# An antibody Fv against a bacterial HicB-like protein

The binder covered a surface of a bacterial HicB-like antitoxin domain-containing protein that ran from charged strand and loop residues, across a hydrophobic strand, to a helix with an acidic end. All structures were modeled, so every effect on binding described here is a prediction rather than a measurement.

Target sequence: MAAKKIATQRYNIIYRPEPEGGFTVLVPSLPGCITWGKTLPEAKKMAIEAIRLYIETLQEAGEAAPQDAEVLASSVDVPVVSNKNNRKPALSHA

Starting Fv: VH: EVQLQESGPGLVKPGGSLSLSCAASGFDFGHYSMSWVRQTPERGLEWVAYISHHGRESYAPSTVKGRFTVSRDNAKNTLYLQMNSLTSEDTAVYYCAASSLGLPSGFEYWGQGTLVTVSS VL: DIQMTQSPASLSASVGDRVTITCRASENIRVWLAWYQQKPGKSPKLLVYNARRLAEGVPSRFSGSGSGTDFSLTISSLQPEDFATYYCQHYNTFPYTFGSGTKLEIK

Predicted starting complex, target first:
Amino acid sequence: MAAKKIATQRYNIIYRPEPEGGFTVLVPSLPGCITWGKTLPEAKKMAIEAIRLYIETLQEAGEAAPQDAEVLASSVDVPVVSNKNNRKPALSHA
Amino acid sequence: EVQLQESGPGLVKPGGSLSLSCAASGFDFGHYSMSWVRQTPERGLEWVAYISHHGRESYAPSTVKGRFTVSRDNAKNTLYLQMNSLTSEDTAVYYCAASSLGLPSGFEYWGQGTLVTVSS
Amino acid sequence: DIQMTQSPASLSASVGDRVTITCRASENIRVWLAWYQQKPGKSPKLLVYNARRLAEGVPSRFSGSGSGTDFSLTISSLQPEDFATYYCQHYNTFPYTFGSGTKLEIK
């Protein structure tokens, strides 16, 4: 078989600045695909590589690879009643 | 050389509390997720806590949820497990274990294990 | 929770034999499965991750296969140092769970 055609697939990523520096990258459509980079360009590079390997690992095993949907992201400012204590909520997972 | 070293063995009465620590060296601790895994001859291996590389996300199974709390201090390369309301069923060897970022992976590095005994 | 059913519970084999150990997940875990080796008095050692990938430093006589719900670990030519207990473990979703182990004894 001749070499397969390379196709570009879209995956949405979220950057999270860390208190200790650098950026964690989350890939919501690929559970467990989490990377980090010291700078935004490095974090993006690490994410692209991890995503590629994640998808290839599934494909090599004959498993379906998740596909991401088109998404729009935005931010809103919401007025809320002030909390003088400013405490975080209790742990919400697991 | 990678090393994970759990705190020394502990003996606790039922209902009591114990804190474990795991000192890490030889790898970039802040880029690994960490877990605690315990083992007995009767029940085998049981995962009991997970904490993300940044320490902001943690998970535990229902058997220990609410009693065990995992935390980490990346500046000190140390993982912690706080265990409360202990019963004899919590008697086990406790391991810390590490998984790298990127793809999901198994536990690449394991500590030597530390015995926790819950007995009167 | 995902149950990991491992078989056989124990087996005996001779040096040089081909040995296969199986692990079945109660639901689809795709490829998110690891195999561990544990010798008496030691911590577990990762052999295979993501069903098929060999961990660093693991001899090539070890191999993993499978996807979905059915997985296996094969030792192509059993060596005396391979007597141990072998565990599978999934990491598809929380909680992570282990199989009950397969004790491999060398004749």

Numbering is sequential along each chain. Binder residues are marked HC (heavy chain) or LC (light chain), and unmarked residues belong to the target. Each variant was made from, and compared with, the best design so far, called the template.

## The heavy-chain loops and the helix

The first variant carried glutamate in place of HC Arg56 and arginine in place of HC Gly102, and it ranked worse. In CDR-H2, the charge reversal traded a salt bridge with Glu18 for one with Arg16, leaving a like charge nearby either way. In CDR-H3, HC Arg102 kept the backbone hydrogen bond to Ile34, but neighboring HC Leu103 lost contact with Ala50. Either mutation could have been responsible.

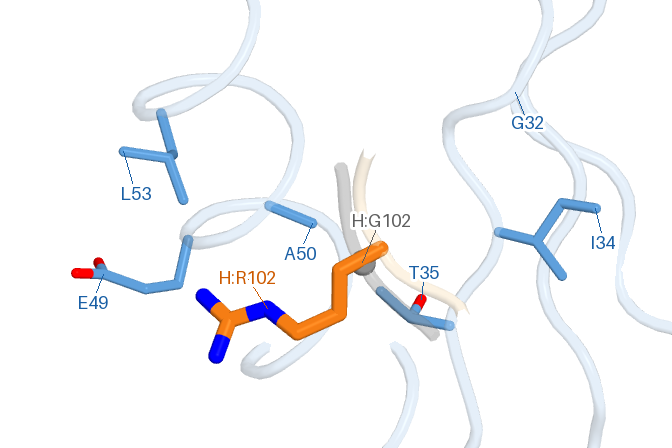
Arginine in place of HC Gly102 near Ile34, Thr35 and Ala50, with the old side chain gray, the new one orange and target residues blue. These views use one predicted model apiece and draw its polar contacts as dashes; a bond that most other predictions lack is treated as absent in the text.

With proline in place of HC Leu103, the Fv was predicted to bind better, and this variant became the template. Both side chains lay against Ala50, Leu53 and Tyr54 on the helix, so the contacts did not explain the gain. Proline restricts the backbone and may have steadied CDR-H3 while preserving the hydrophobic fit.

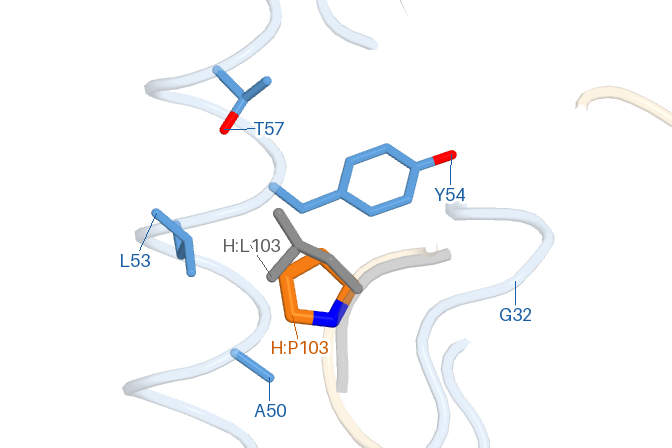
Proline in place of HC Leu103, beside Ala50, Leu53 and Tyr54.

Asparagine in place of HC Leu101, lysine in place of LC Arg52 and alanine in place of LC Arg53 together ranked far worse. The polar asparagine only grazed the strand where leucine had covered Ile34 and Thr35. In CDR-L2, lysine gave up a hydrogen bond to the Glu60 backbone and packing against Ala61, while alanine lost the Thr57 hydrogen bond and Glu60 salt bridge. Both chains thus lost contacts.

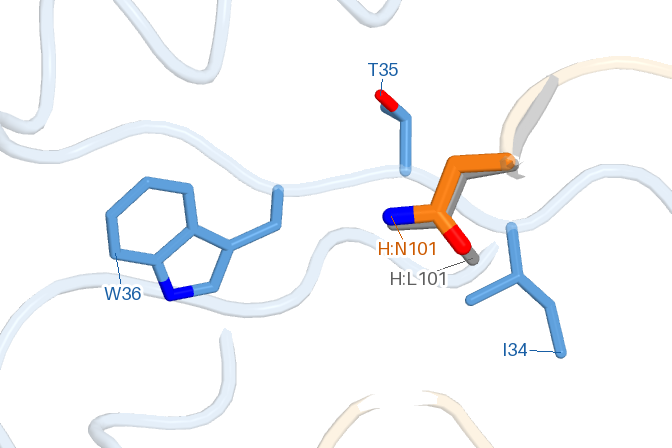
Asparagine in place of HC Leu101, beside Ile34, Thr35 and Trp36.

Leucine in place of HC Gly102, with no other mutation, was predicted to bind far more weakly. The glycine had paired with Ile34 backbone to backbone, whereas the variant could not be placed reliably on the target. The loop may have depended on glycine's small size or conformational freedom.

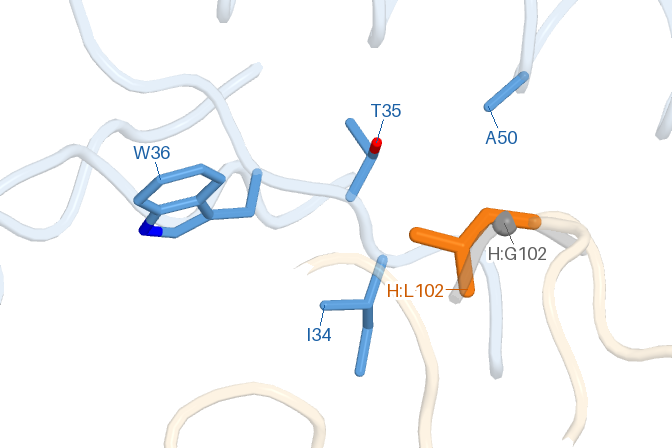
Leucine in place of HC Gly102, with Ile34, Thr35, Trp36 and Ala50.

## The charged patch and the rim of the site

A variant with aspartate in place of HC His54 and tyrosine in place of HC Leu101 ranked far worse. The histidine had hydrogen-bonded to Arg16 and rested against Glu18 and Thr24. Aspartate formed a salt bridge with Arg16 but put negative charge near Glu18, which lost its salt bridge with HC Arg56. The bulkier tyrosine contacted Thr35 and Trp36 but left Ile34.

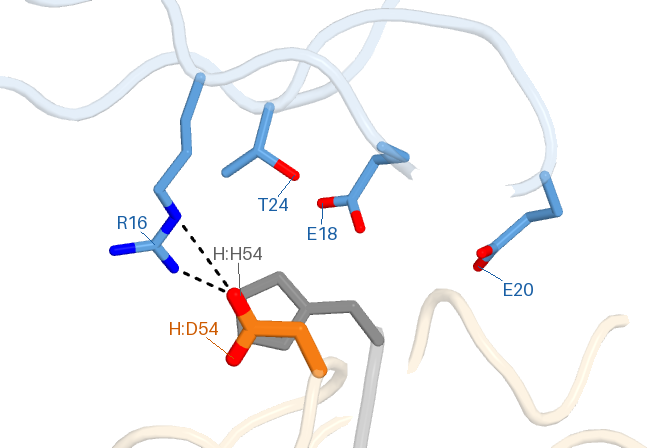
Aspartate in place of HC His54, among Arg16, Glu18, Glu20 and Thr24.

Predicted binding was worse with glutamine in place of HC His54 and isoleucine in place of LC Arg52. Glutamine retained the Glu18 contact but lost Arg16 and Thr24. Isoleucine, whose side chain cannot donate a hydrogen bond, merely brushed Glu60 and no longer lay against Ala61.

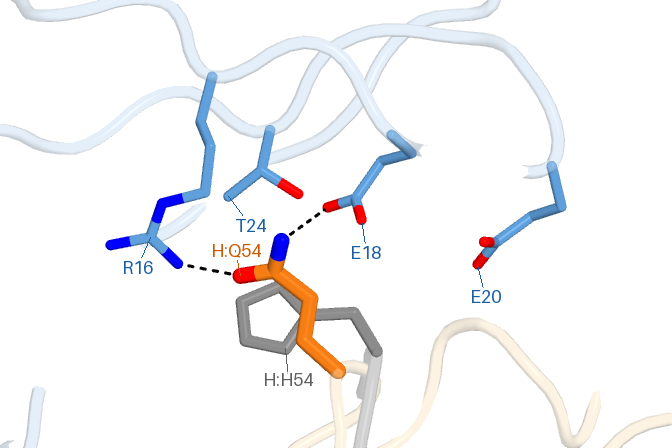
Glutamine in place of HC His54, near Arg16, Glu18 and Thr24.

Arginine in place of HC Ser33, combined with isoleucine in place of LC Arg30, ranked better, and both were carried forward. In CDR-H1, the long arginine hydrogen-bonded to the Gly32 backbone, where serine had made no lasting contact. In CDR-L1, isoleucine stayed against Glu63, although both it and LC Trp32 lost Leu58. The new bond may have helped, but neither mutation was tested alone.

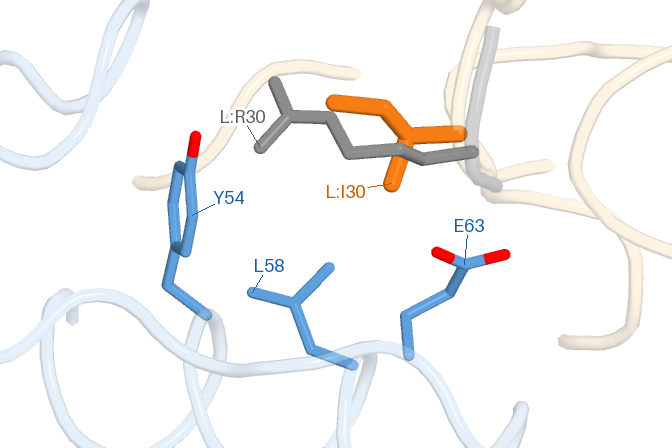
Isoleucine in place of LC Arg30, with Tyr54, Leu58 and Glu63.

Asparagine in place of HC Arg33 and isoleucine in place of HC Pro104 gave a variant predicted to bind far worse. The template's arginine had bonded to Gly32, and its proline had fitted against Gly32 and Tyr54. The variant had no dependable binding orientation, possibly because removing the proline altered the shape of CDR-H3.

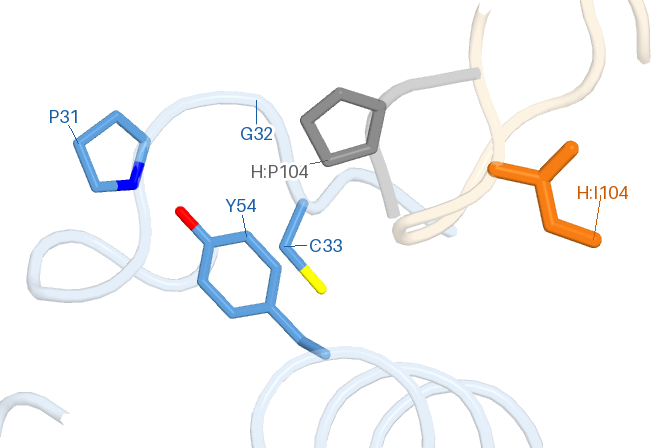
Isoleucine in place of HC Pro104 near Pro31, Gly32 and Tyr54, with the variant overlaid on the template's pose.

Proline in place of LC Ile30 and alanine in place of LC Val31 left the ranking about the same, and the template was retained. Proline still met Glu63, and alanine, like valine, only skimmed the helix. LC Trp32 regained Leu58 and LC Ser67 engaged Ala61, while LC Arg53 lost its Thr57 hydrogen bond. This rim appeared to tolerate small nonpolar side chains.

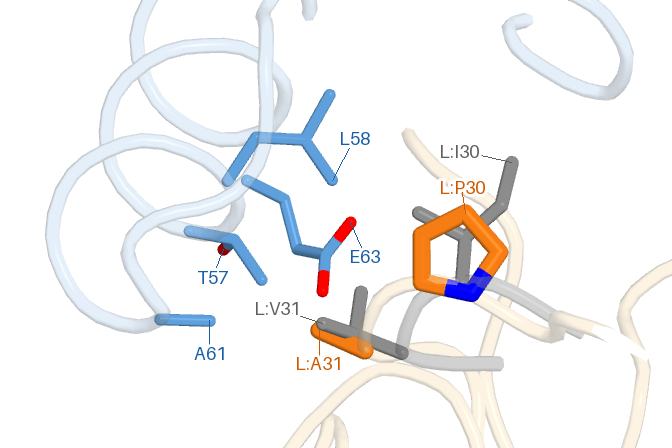
Proline in place of LC Ile30 and alanine in place of LC Val31, near Thr57, Leu58, Ala61 and Glu63.

## The Ile34 strand and its surroundings

The Fv ranked far worse with phenylalanine in place of HC Glu57 and aspartate in place of HC Leu101. Phenylalanine abolished the salt bridge with Arg16 and found no stable partner. Aspartate hydrogen-bonded to Thr35 but lost Ile34, and HC His53 moved from Thr24 to Ile34. A charge beside this hydrophobic strand probably carried a cost for shedding water.

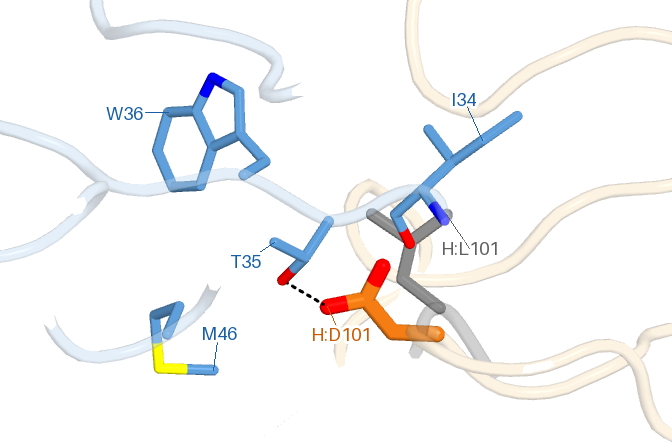
Aspartate in place of HC Leu101, with Ile34, Thr35, Trp36 and Met46.

Glycine in place of HC Leu101, paired with leucine in place of LC Arg52, was predicted to bind more weakly. Lacking a side chain, glycine lost Thr35 and scarcely reached Ile34, and HC His53 again left Thr24. LC Leu52 kept the Ala61 contact and added Glu60, so the uncovered strand was the likelier cause.

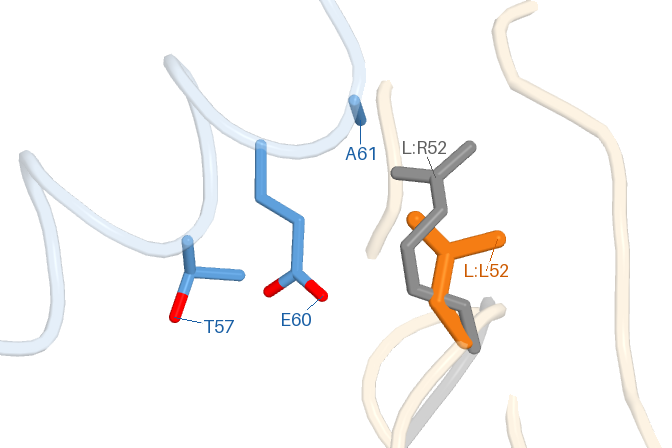
Leucine in place of LC Arg52, beside Thr57, Glu60 and Ala61.

Combining aspartate in place of HC His54 with phenylalanine in place of HC Pro103 produced far weaker predicted binding. The aspartate again paired with Arg16 as HC Arg56 lost its Glu18 salt bridge. Phenylalanine kept Leu53 and Tyr54 but not Ala50, and LC Asn50 lost Thr57. The aromatic ring may have fitted this part of the helix poorly.

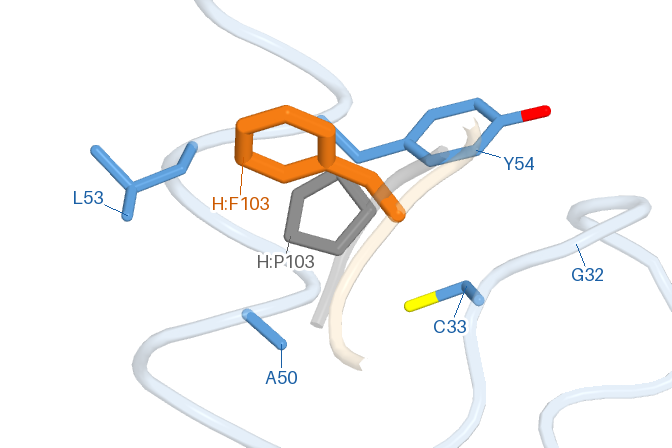
Phenylalanine in place of HC Pro103, beside Ala50, Leu53 and Tyr54.

Serine in place of HC Gly102 ranked far worse on its own. A hydrogen bond to the Ile34 backbone remained, but the backbone-to-backbone pairing was gone and HC Pro103 lost Ala50. Small, large and charged replacements had now all fared poorly, suggesting that this position needed a backbone geometry best suited to glycine.

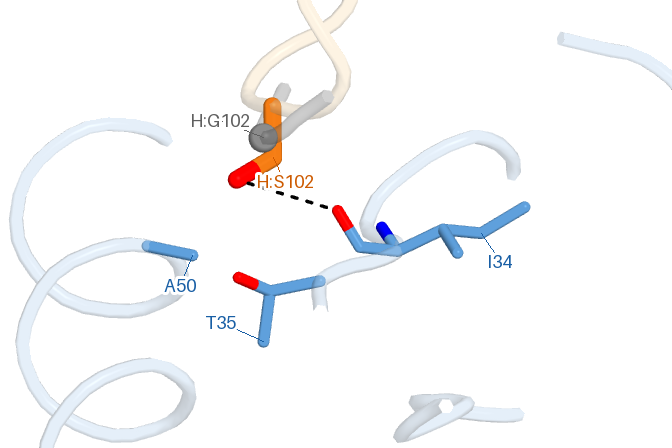
Serine in place of HC Gly102, near Ile34, Thr35 and Ala50.

A variant with phenylalanine in place of HC Arg33 and isoleucine in place of HC Pro104 was predicted to bind far worse. Phenylalanine exchanged the Gly32 hydrogen bond for packing against Ile34, and isoleucine kept Tyr54 but swapped Gly32 for Ala50. The binder shifted, separating HC His53 from Thr24 and HC Leu101 from Ile34. Both variants lacking HC Pro104 had thus unsettled the pose, although both also altered HC Arg33.

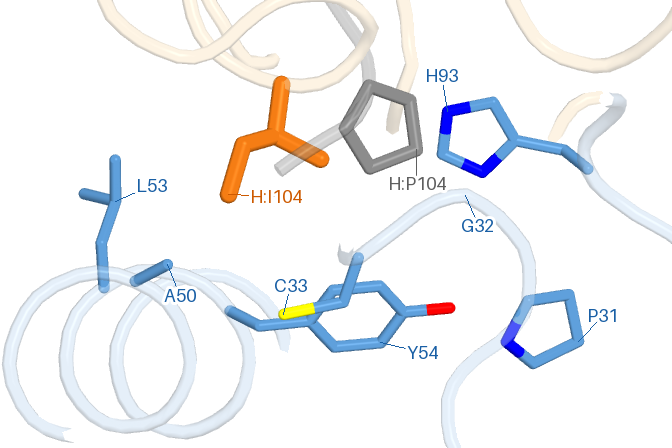
Isoleucine in place of HC Pro104, with Gly32, Ala50, Leu53 and Tyr54.

## The heavy-chain loops around Glu18 and Trp36

Aspartate in place of HC His54 with isoleucine in place of HC Leu101 ranked worse. The aspartate paired with Arg16 and sat close to the like charge of Glu18, while HC Glu57 lost its own Arg16 salt bridge. Isoleucine, though as hydrophobic as leucine, contacted Thr35 and Trp36 and missed Ile34, hinting that shape mattered too.

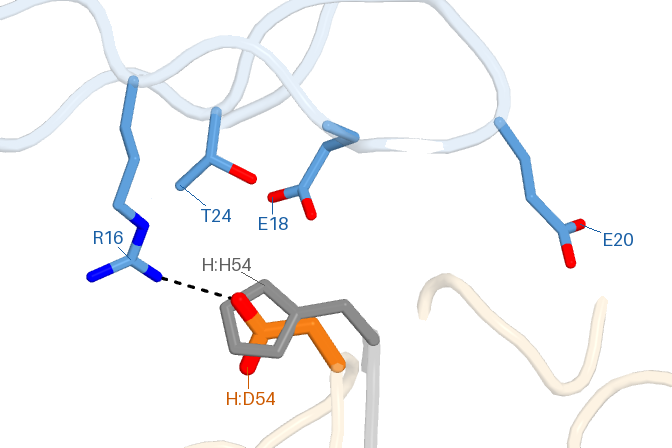
Aspartate in place of HC His54, near Arg16, Glu18 and Glu20.

Three mutations together were predicted to bind more tightly and gave the new template: arginine in place of HC Gly30, serine in place of HC Arg33 and serine in place of HC His54. Where glycine had made no steady contact, HC Arg30 formed a salt bridge with Glu20 and lay against Trp36. HC Asn74 also bonded to Glu20, and HC Leu101 extended to Trp36. The serines gave up the hydrogen bonds to Gly32 and Arg16, showing these to be dispensable here, while HC Ser54 kept Glu18. The new arginine was a plausible source of the gain, but its effect was not isolated.

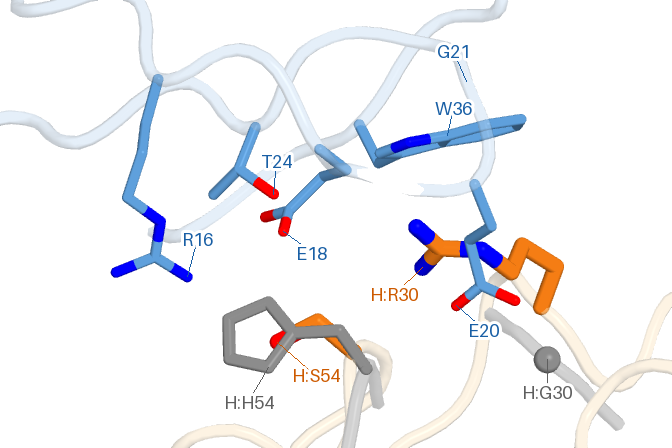
Serine in place of HC His54 and arginine in place of HC Gly30, with Arg16, Glu18, Glu20 and Trp36.

Predicted binding was essentially unchanged by threonine in place of HC Ser99, which was not kept. Neither residue made sustained contact with the target, so the extra methyl group apparently mattered little.

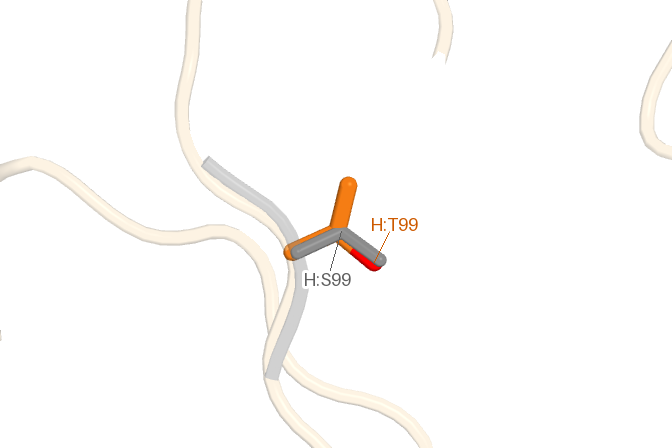
Threonine in place of HC Ser99, with no target residue close enough to be drawn.

## What the predictions favored

The best design ranked far better than the start and had a confidently modeled interface. It differed by HC Arg30, HC Ser54, HC Pro103 and LC Ile30.

Final Fv: VH: EVQLQESGPGLVKPGGSLSLSCAASGFDFRHYSMSWVRQTPERGLEWVAYISHSGRESYAPSTVKGRFTVSRDNAKNTLYLQMNSLTSEDTAVYYCAASSLGPPSGFEYWGQGTLVTVSS VL: DIQMTQSPASLSASVGDRVTITCRASENIIVWLAWYQQKPGKSPKLLVYNARRLAEGVPSRFSGSGSGTDFSLTISSLQPEDFATYYCQHYNTFPYTFGSGTKLEIK

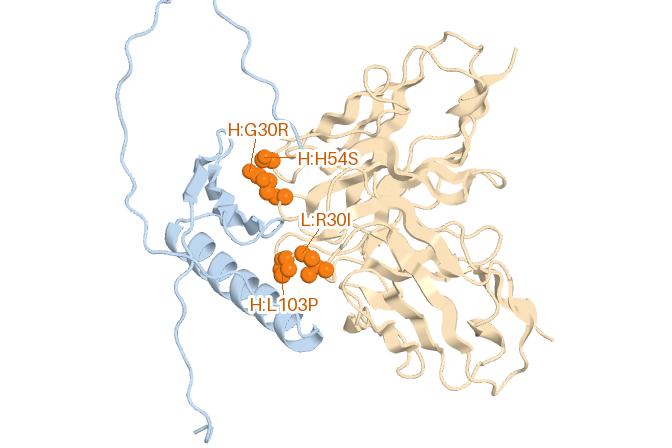
The final complex, with the target pale blue, the binder pale orange and side chains that differ from the start as orange spheres.

At the center, the predictions favored a hydrophobic, conformationally specific CDR-H3: HC Leu101 across Ile34, Thr35 and Trp36, HC Gly102 paired with the Ile34 backbone, and HC Pro103 and HC Pro104 against the helix around Tyr54. On the flanks they favored complementary charges, with HC Arg30 at Glu20, HC Arg56 at Glu18, HC Glu57 at Arg16 and LC Arg53 at Glu60. HC His53 supplied a hydrogen bond to Thr24 and LC Trp32 an aromatic partner for Tyr54, while a small neutral side chain sufficed at HC position 54.

The clearest change to avoid was any side chain in place of HC Gly102. On evidence from combined mutations only, the predictions also disfavored replacing HC Leu101 or HC Pro104, an aromatic ring at HC position 103, aspartate at HC position 54, and removing the CDR-L2 arginines.